# Designing a minibinder against a NIPSNAP domain-containing protein

The target is a NIPSNAP domain-containing protein from Stappiaceae.

Target sequence: MITCYIKYEIEPAKLNEFEEYARMWIPLVEKFGGTHHGYYLPHESPSDLAVCLFSFPSLADYEAYRAKSMEDADCQKAFRFAEETACIRRYDRHFLRPVT

Starting binder sequence: RSLLERGIEDIRRVIKERGFSEKIIEMVVENFRIAFRMAKRQGAPISELERMVREQKEFLEKGDLSGSRRSLWDYMPQ

Structure prediction before any mutation:
Amino acid sequence: MITCYIKYEIEPAKLNEFEEYARMWIPLVEKFGGTHHGYYLPHESPSDLAVCLFSFPSLADYEAYRAKSMEDADCQKAFRFAEETACIRRYDRHFLRPVT
Amino acid sequence: RSLLERGIEDIRRVIKERGFSEKIIEMVVENFRIAFRMAKRQGAPISELERMVREQKEFLEKGDLSGSRRSLWDYMPQ
């Protein structure tokens, strides 16, 4: 089991757009065999911080998901949406081993 | 014309010469445009952006769509 942690620096003026982006990705990750643990937005936190977590059975399963996502029309729509709205300023991605 | 526009023109030419379908060409171009703009938004220097264009052309000259896609993953948010 591998968990992907993504830390976003979002554009605070585009929080509504980031929420729409997040709603696109939750079912898309699950469509390709992932388990989504959610997106988390600022409540008492810097206004530009967002995070998400999702897991795959292995890093190989994650890589198969990424390859398929680059060909999927709904994933392309979500990629385009993030680019067009500029709701994400920058982000980083970490692969973590869950404690079980 | 911008580096992105020239890069896209070169990428289209290379893919078209390989005989890929129009659907595949537009998918490759769209993915590259998104990744390039994300890299630039994150502050990538011009030398990195130039490398992204060259790397795409090299993969596509070989017909390596998997390598083309994989090289862009770090710039495609989810």

All structures and binding effects described here are predicted by computation, not measured.

1. The first round makes the change Q42M in binder helix 2, and predicted affinity is higher. Glutamine lies against target R90 and hydrogen-bonds to the backbone of Y91. Methionine rests against both residues and bonds to R90 through its own backbone, suggesting that this patch suits a flexible nonpolar side chain. Q42M is carried forward.

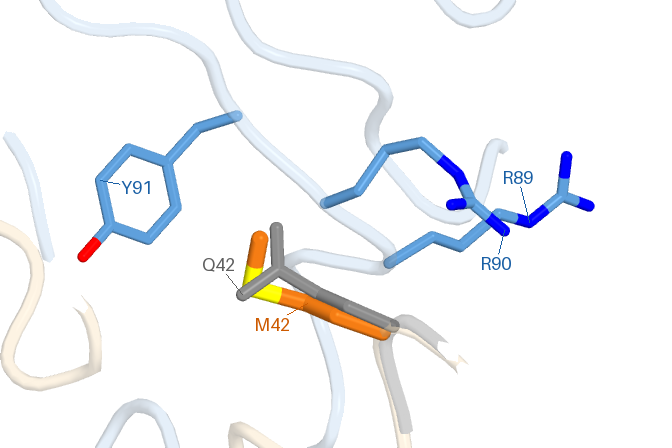
Q42M beside target R89, R90 and Y91, with the old side chain gray, the new one orange and target residues blue. These views use one predicted model apiece and draw its polar contacts as dashes; only those that persist from model to model count as bonds in the text.

2. R41K in helix 2 and L72M in helix 4 together give a large predicted loss. Binder R41 had hydrogen-bonded to the backbone of target E83 and touched A86 and R89, while binder L72 lay against target M70. The variant cannot be placed reliably, so neither change can be singled out. Both are dropped.

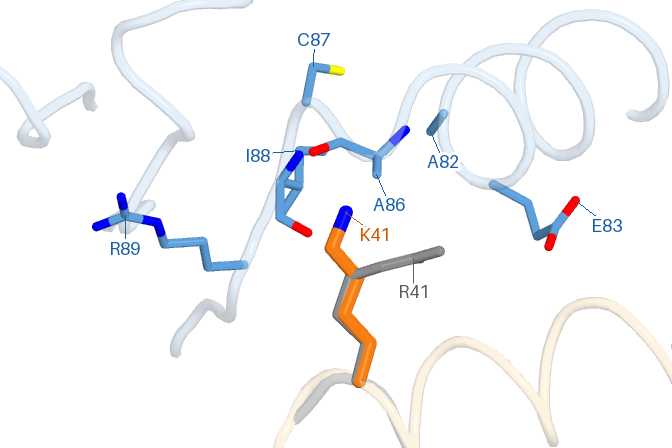
R41K laid onto the earlier pose, near target E83, A86 and R89.

3. R37E in helix 2, with D74P in the binder's tail, ranks worse. Binder R37 had formed a salt bridge with target E83; glutamate loses that contact and may be repelled. Binder D74 had bonded to target Y91 and R93, whereas proline meets R66 and M70. The binder shifts, and its helix 2 loses links to target M70, E71 and R80 while finding new partners. Neither change is kept.

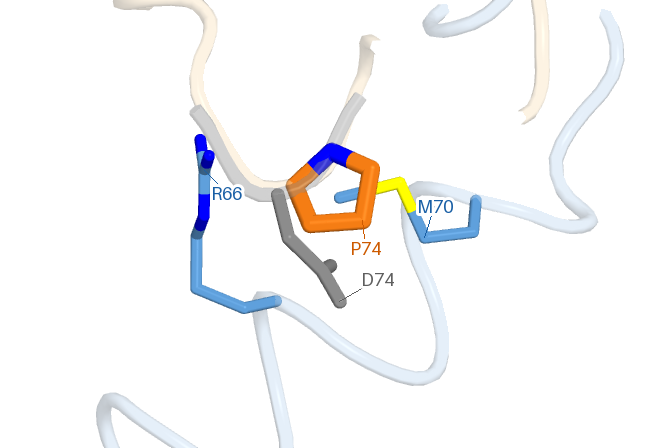
D74P near target R66 and M70, with the old binder laid onto the new pose.

4. The pair E30S and M42L, both in helix 2, is disfavored by the calculation. Serine hydrogen-bonds to target Q76 but gives up glutamate's salt bridge with R80. Leucine still touches target R90 but, unlike methionine, misses Y91. Either loss could explain the result, and the best design so far stands.

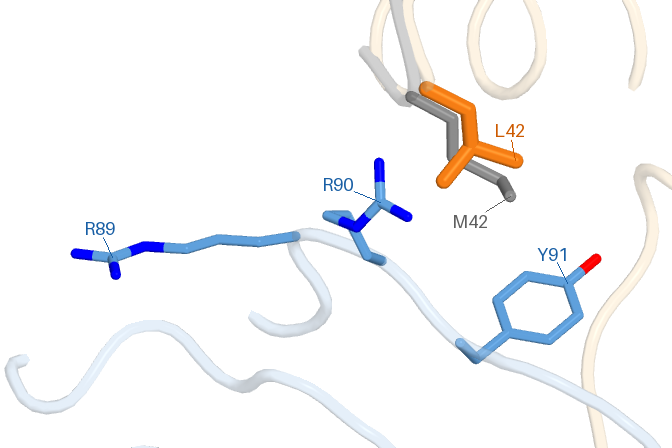
M42L beside target R89, R90 and Y91.

5. With L72F in helix 4 and M76A in the tail, predicted affinity is much lower. Phenylalanine keeps leucine's contact with target M70 and reaches F79. Alanine retains methionine's backbone bonds and its contact with F79, but no longer meets M70. Binder N31 and R69 also lose packing against target M70, so a disturbed fit around that residue is a plausible cause. The pair is discarded.

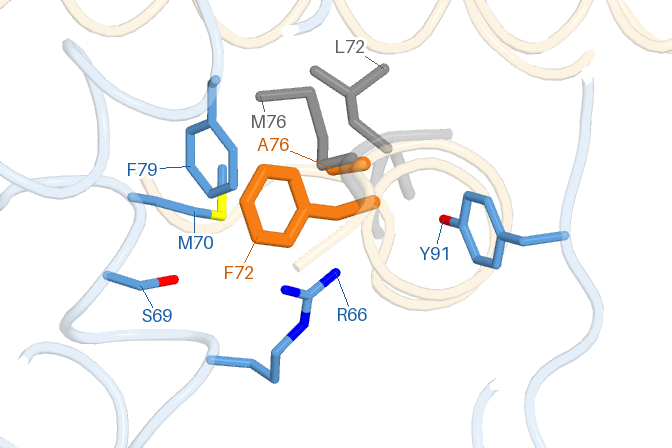
L72F and M76A among target R66, M70, F79 and Y91.

6. Combining M42D with the tail change P77W ranks far worse. Binder M42 had covered target R90 and Y91, and binder P77 had nestled against target I88 and Y91, its backbone bonded to Y21. No dependable binding arrangement emerges. A charge at one site or a bulky ring at the other could spoil the packing around Y91, and neither is retained.

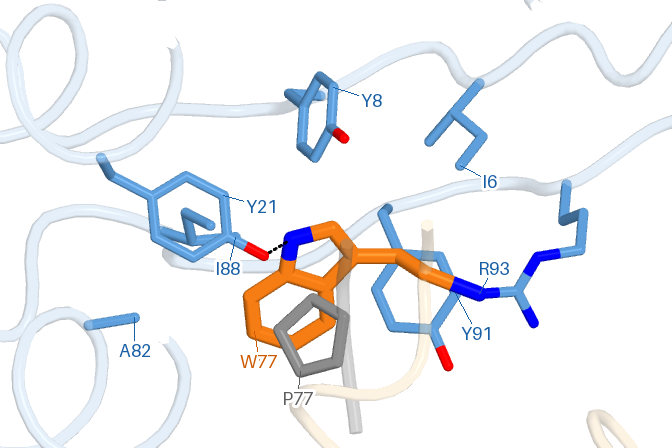
P77W near target Y21, I88 and Y91.

7. S66A and R69H, both in helix 4, bring a predicted gain. Binder residue 66 has no lasting contact with the target in either form, though alanine generally stabilizes helices. Histidine lies against target M70 and E71 as arginine did, with a hydrogen bond to E71 replacing the salt bridge. The contacts do not explain the gain, and both changes are carried forward.

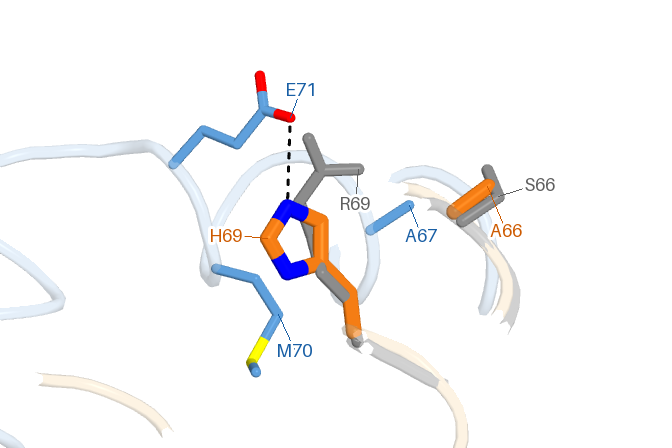
S66A and R69H, with target A67, M70 and E71.

8. M27T in helix 2 leaves predicted affinity about the same. Threonine touches target E71 just as methionine does, so the longer side chain seems to add little. The binder keeps M27.

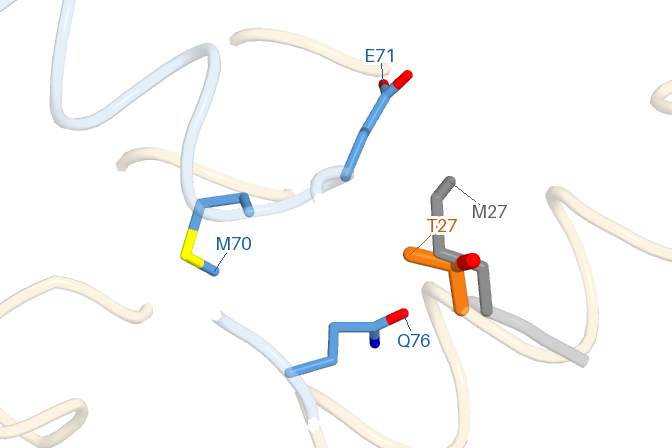
M27T beside target M70, E71 and Q76.

9. The calculation favors M27F with R41M, both in helix 2. Where methionine met only target E71, phenylalanine spreads across E71, D72, A73 and Q76, and its backbone bonds to Q76. At binder position 41, methionine trades arginine's salt bridge and hydrogen bond with target E83 for packing against it, and still touches A86. Binder E30 and M38 also gain contact with target Q76 and E83, respectively. Broader packing may be responsible, though the two changes are not separated. This becomes the best design so far.

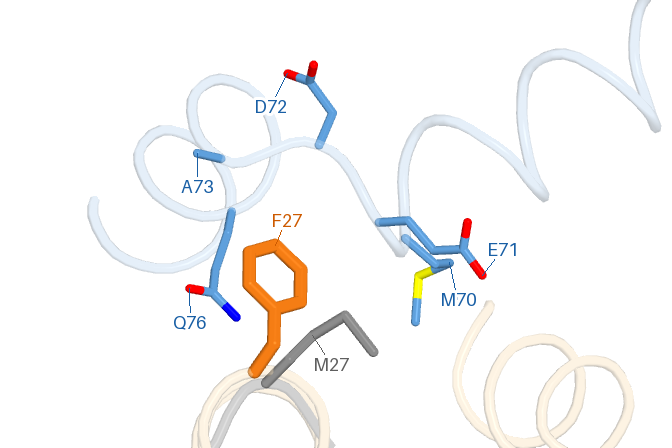
M27F beside target E71, D72, A73 and Q76.

10. E30D with the reversal M41R gives lower predicted affinity. Aspartate keeps the salt bridge with target R80 but loses glutamate's packing against Q76 and R80. Arginine restores its polar bonds to target E83, while binder M38 loses contact with E83 and binder Q78 loses a hydrogen bond to target R66. Salt bridges apparently do not make up for these losses, and both changes are dropped.

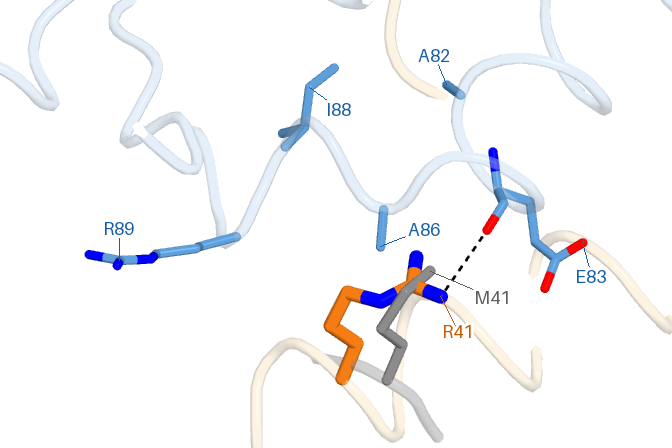
M41R near target E83, A86 and R89.

11. D74P, now alone, ranks about level with the best design so far. In this design binder D74 bonds to target Y91 through its backbone only, and proline preserves that bond, although binder Q78 loses one to target R66. This points toward R37E as the trouble in round 3, though D74 then also had a salt bridge to lose. D74 stays.

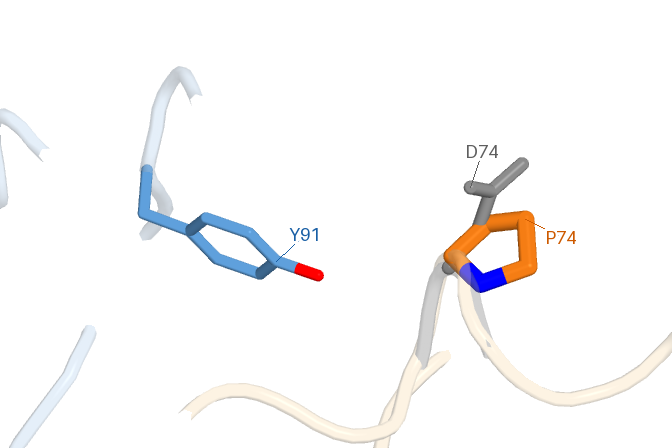
D74P beside target Y91.

12. R70K in helix 4 makes no clear predicted difference. Arginine's salt bridge with target E63 disappears, and lysine finds no stable partner, which suggests that the bridge contributes little. The change is not adopted.

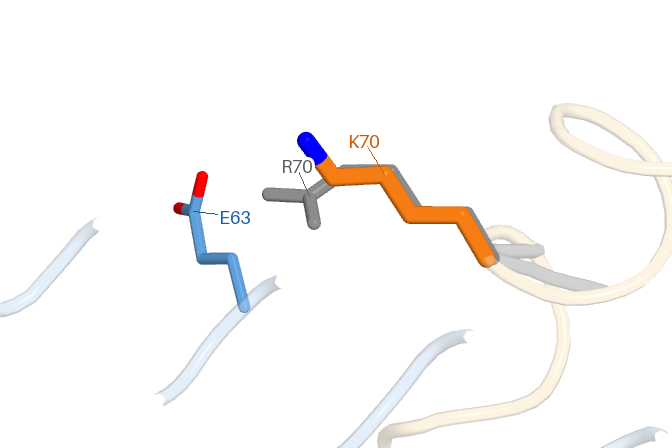
R70K near target E63.

13. For L65Y, also in helix 4, the calculation is essentially neutral. Leucine only grazes target E71, and tyrosine makes no persistent contact. Binder H69 loses its hydrogen bond to target E71 at no evident cost. L65 is retained.

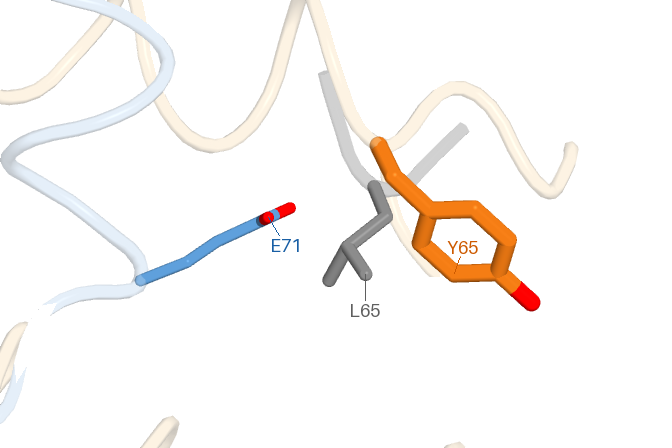
L65Y near target E71.

14. F27T together with D74P produces a large predicted loss, and the binder's placement becomes uncertain. Binder F27 had covered target E71, D72, A73 and Q76, and binder D74 had bonded to target Y91. Since D74P alone is neutral, losing the ring is the likelier cause. Yet threonine was tolerated in round 8, so its effect may depend on the accompanying changes. Neither is kept.

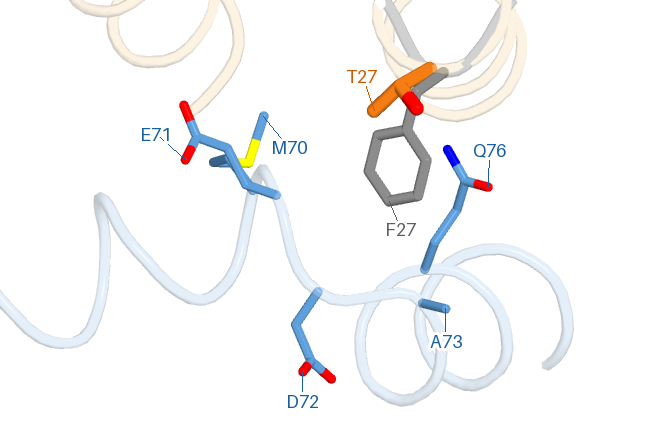
F27T laid onto the earlier pose, beside target E71, D72, A73 and Q76.

15. The tail changes M76A and P77T are strongly disfavored by the calculation. The original methionine lies against target M70 and F79, and the proline against target I88 and Y91. No trustworthy complex is predicted, perhaps because the tail loses both nonpolar bulk and rigidity. The best design so far is unchanged.

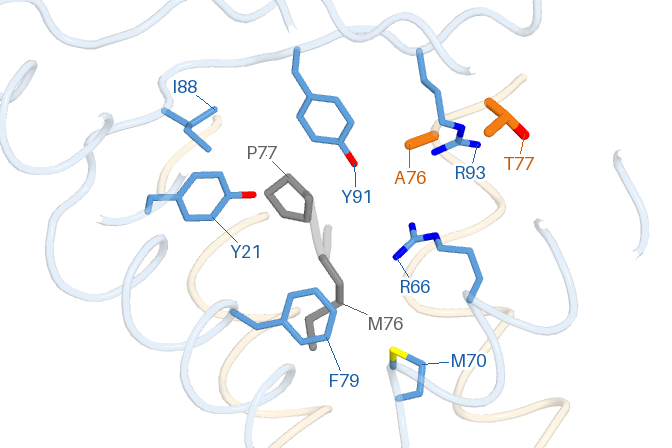
M76A and P77T laid onto the earlier pose, among target M70, F79, I88 and Y91.

16. P77E alone ranks far worse, with no reliable placement on the target. Glutamate replaces the compact ring that sat against target I88 and Y91 with a flexible, charged side chain. Tryptophan and threonine here also accompanied large predicted losses, so proline's shape and backbone constraint probably both matter. P77 stays.

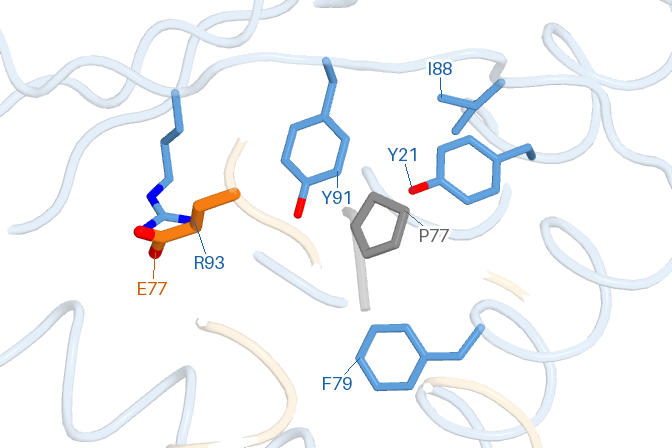
P77E laid onto the earlier pose, near target Y21, I88 and Y91.

The best design overall comes from round 9 and carries M27F, R41M, Q42M, S66A and R69H. It ranks far better than the start, and its interface is predicted with confidence.

Final binder sequence: RSLLERGIEDIRRVIKERGFSEKIIEFVVENFRIAFRMAKMMGAPISELERMVREQKEFLEKGDLAGSHRSLWDYMPQ

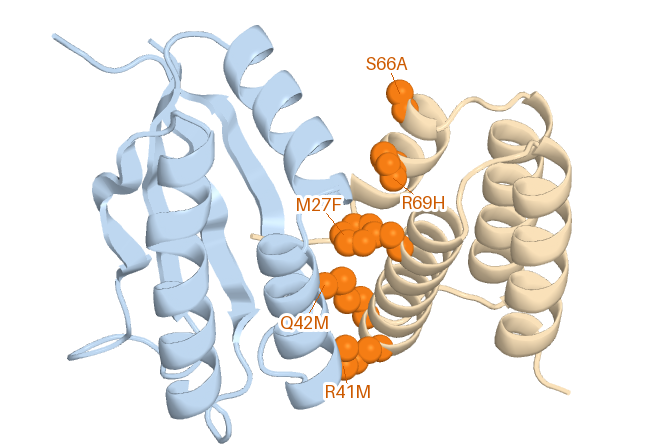
The final complex, with the target pale blue, the binder pale orange and side chains that differ from the start as orange spheres.

For this target, the predictions favor a tail with proline at binder position 77, against target I88 and Y91, and probably methionine at 76, against M70 and F79. Binder Q78 packs among target I6, W25 and F54 and hydrogen-bonds to Y8, Y21, Y39, Y62, Y65 and R66. It looks like an anchor, but is never varied, nor are binder N31, I34 and W73, which also line the interface.

Along helix 2, the calculation favors methionine at binder position 42 beside target Y91, the one gain traced to a single change. It also favors the combination of an aromatic ring at 27, over target E71 to Q76, and methionine at 41, against E83 and A86. Less certainly, it prefers full-length glutamate at binder position 30, facing target R80. In helix 4, the favored design has L72 and H69 against target M70, supported by A66, while binder positions 65, 70 and, in the tail, 74 tolerate the substitutions tried.

The predictions argue most clearly against replacing binder P77. Evidence from paired changes also cautions against shrinking binder F27, E30 or M76, altering L72, or placing acidic residues at binder positions 37 and 42.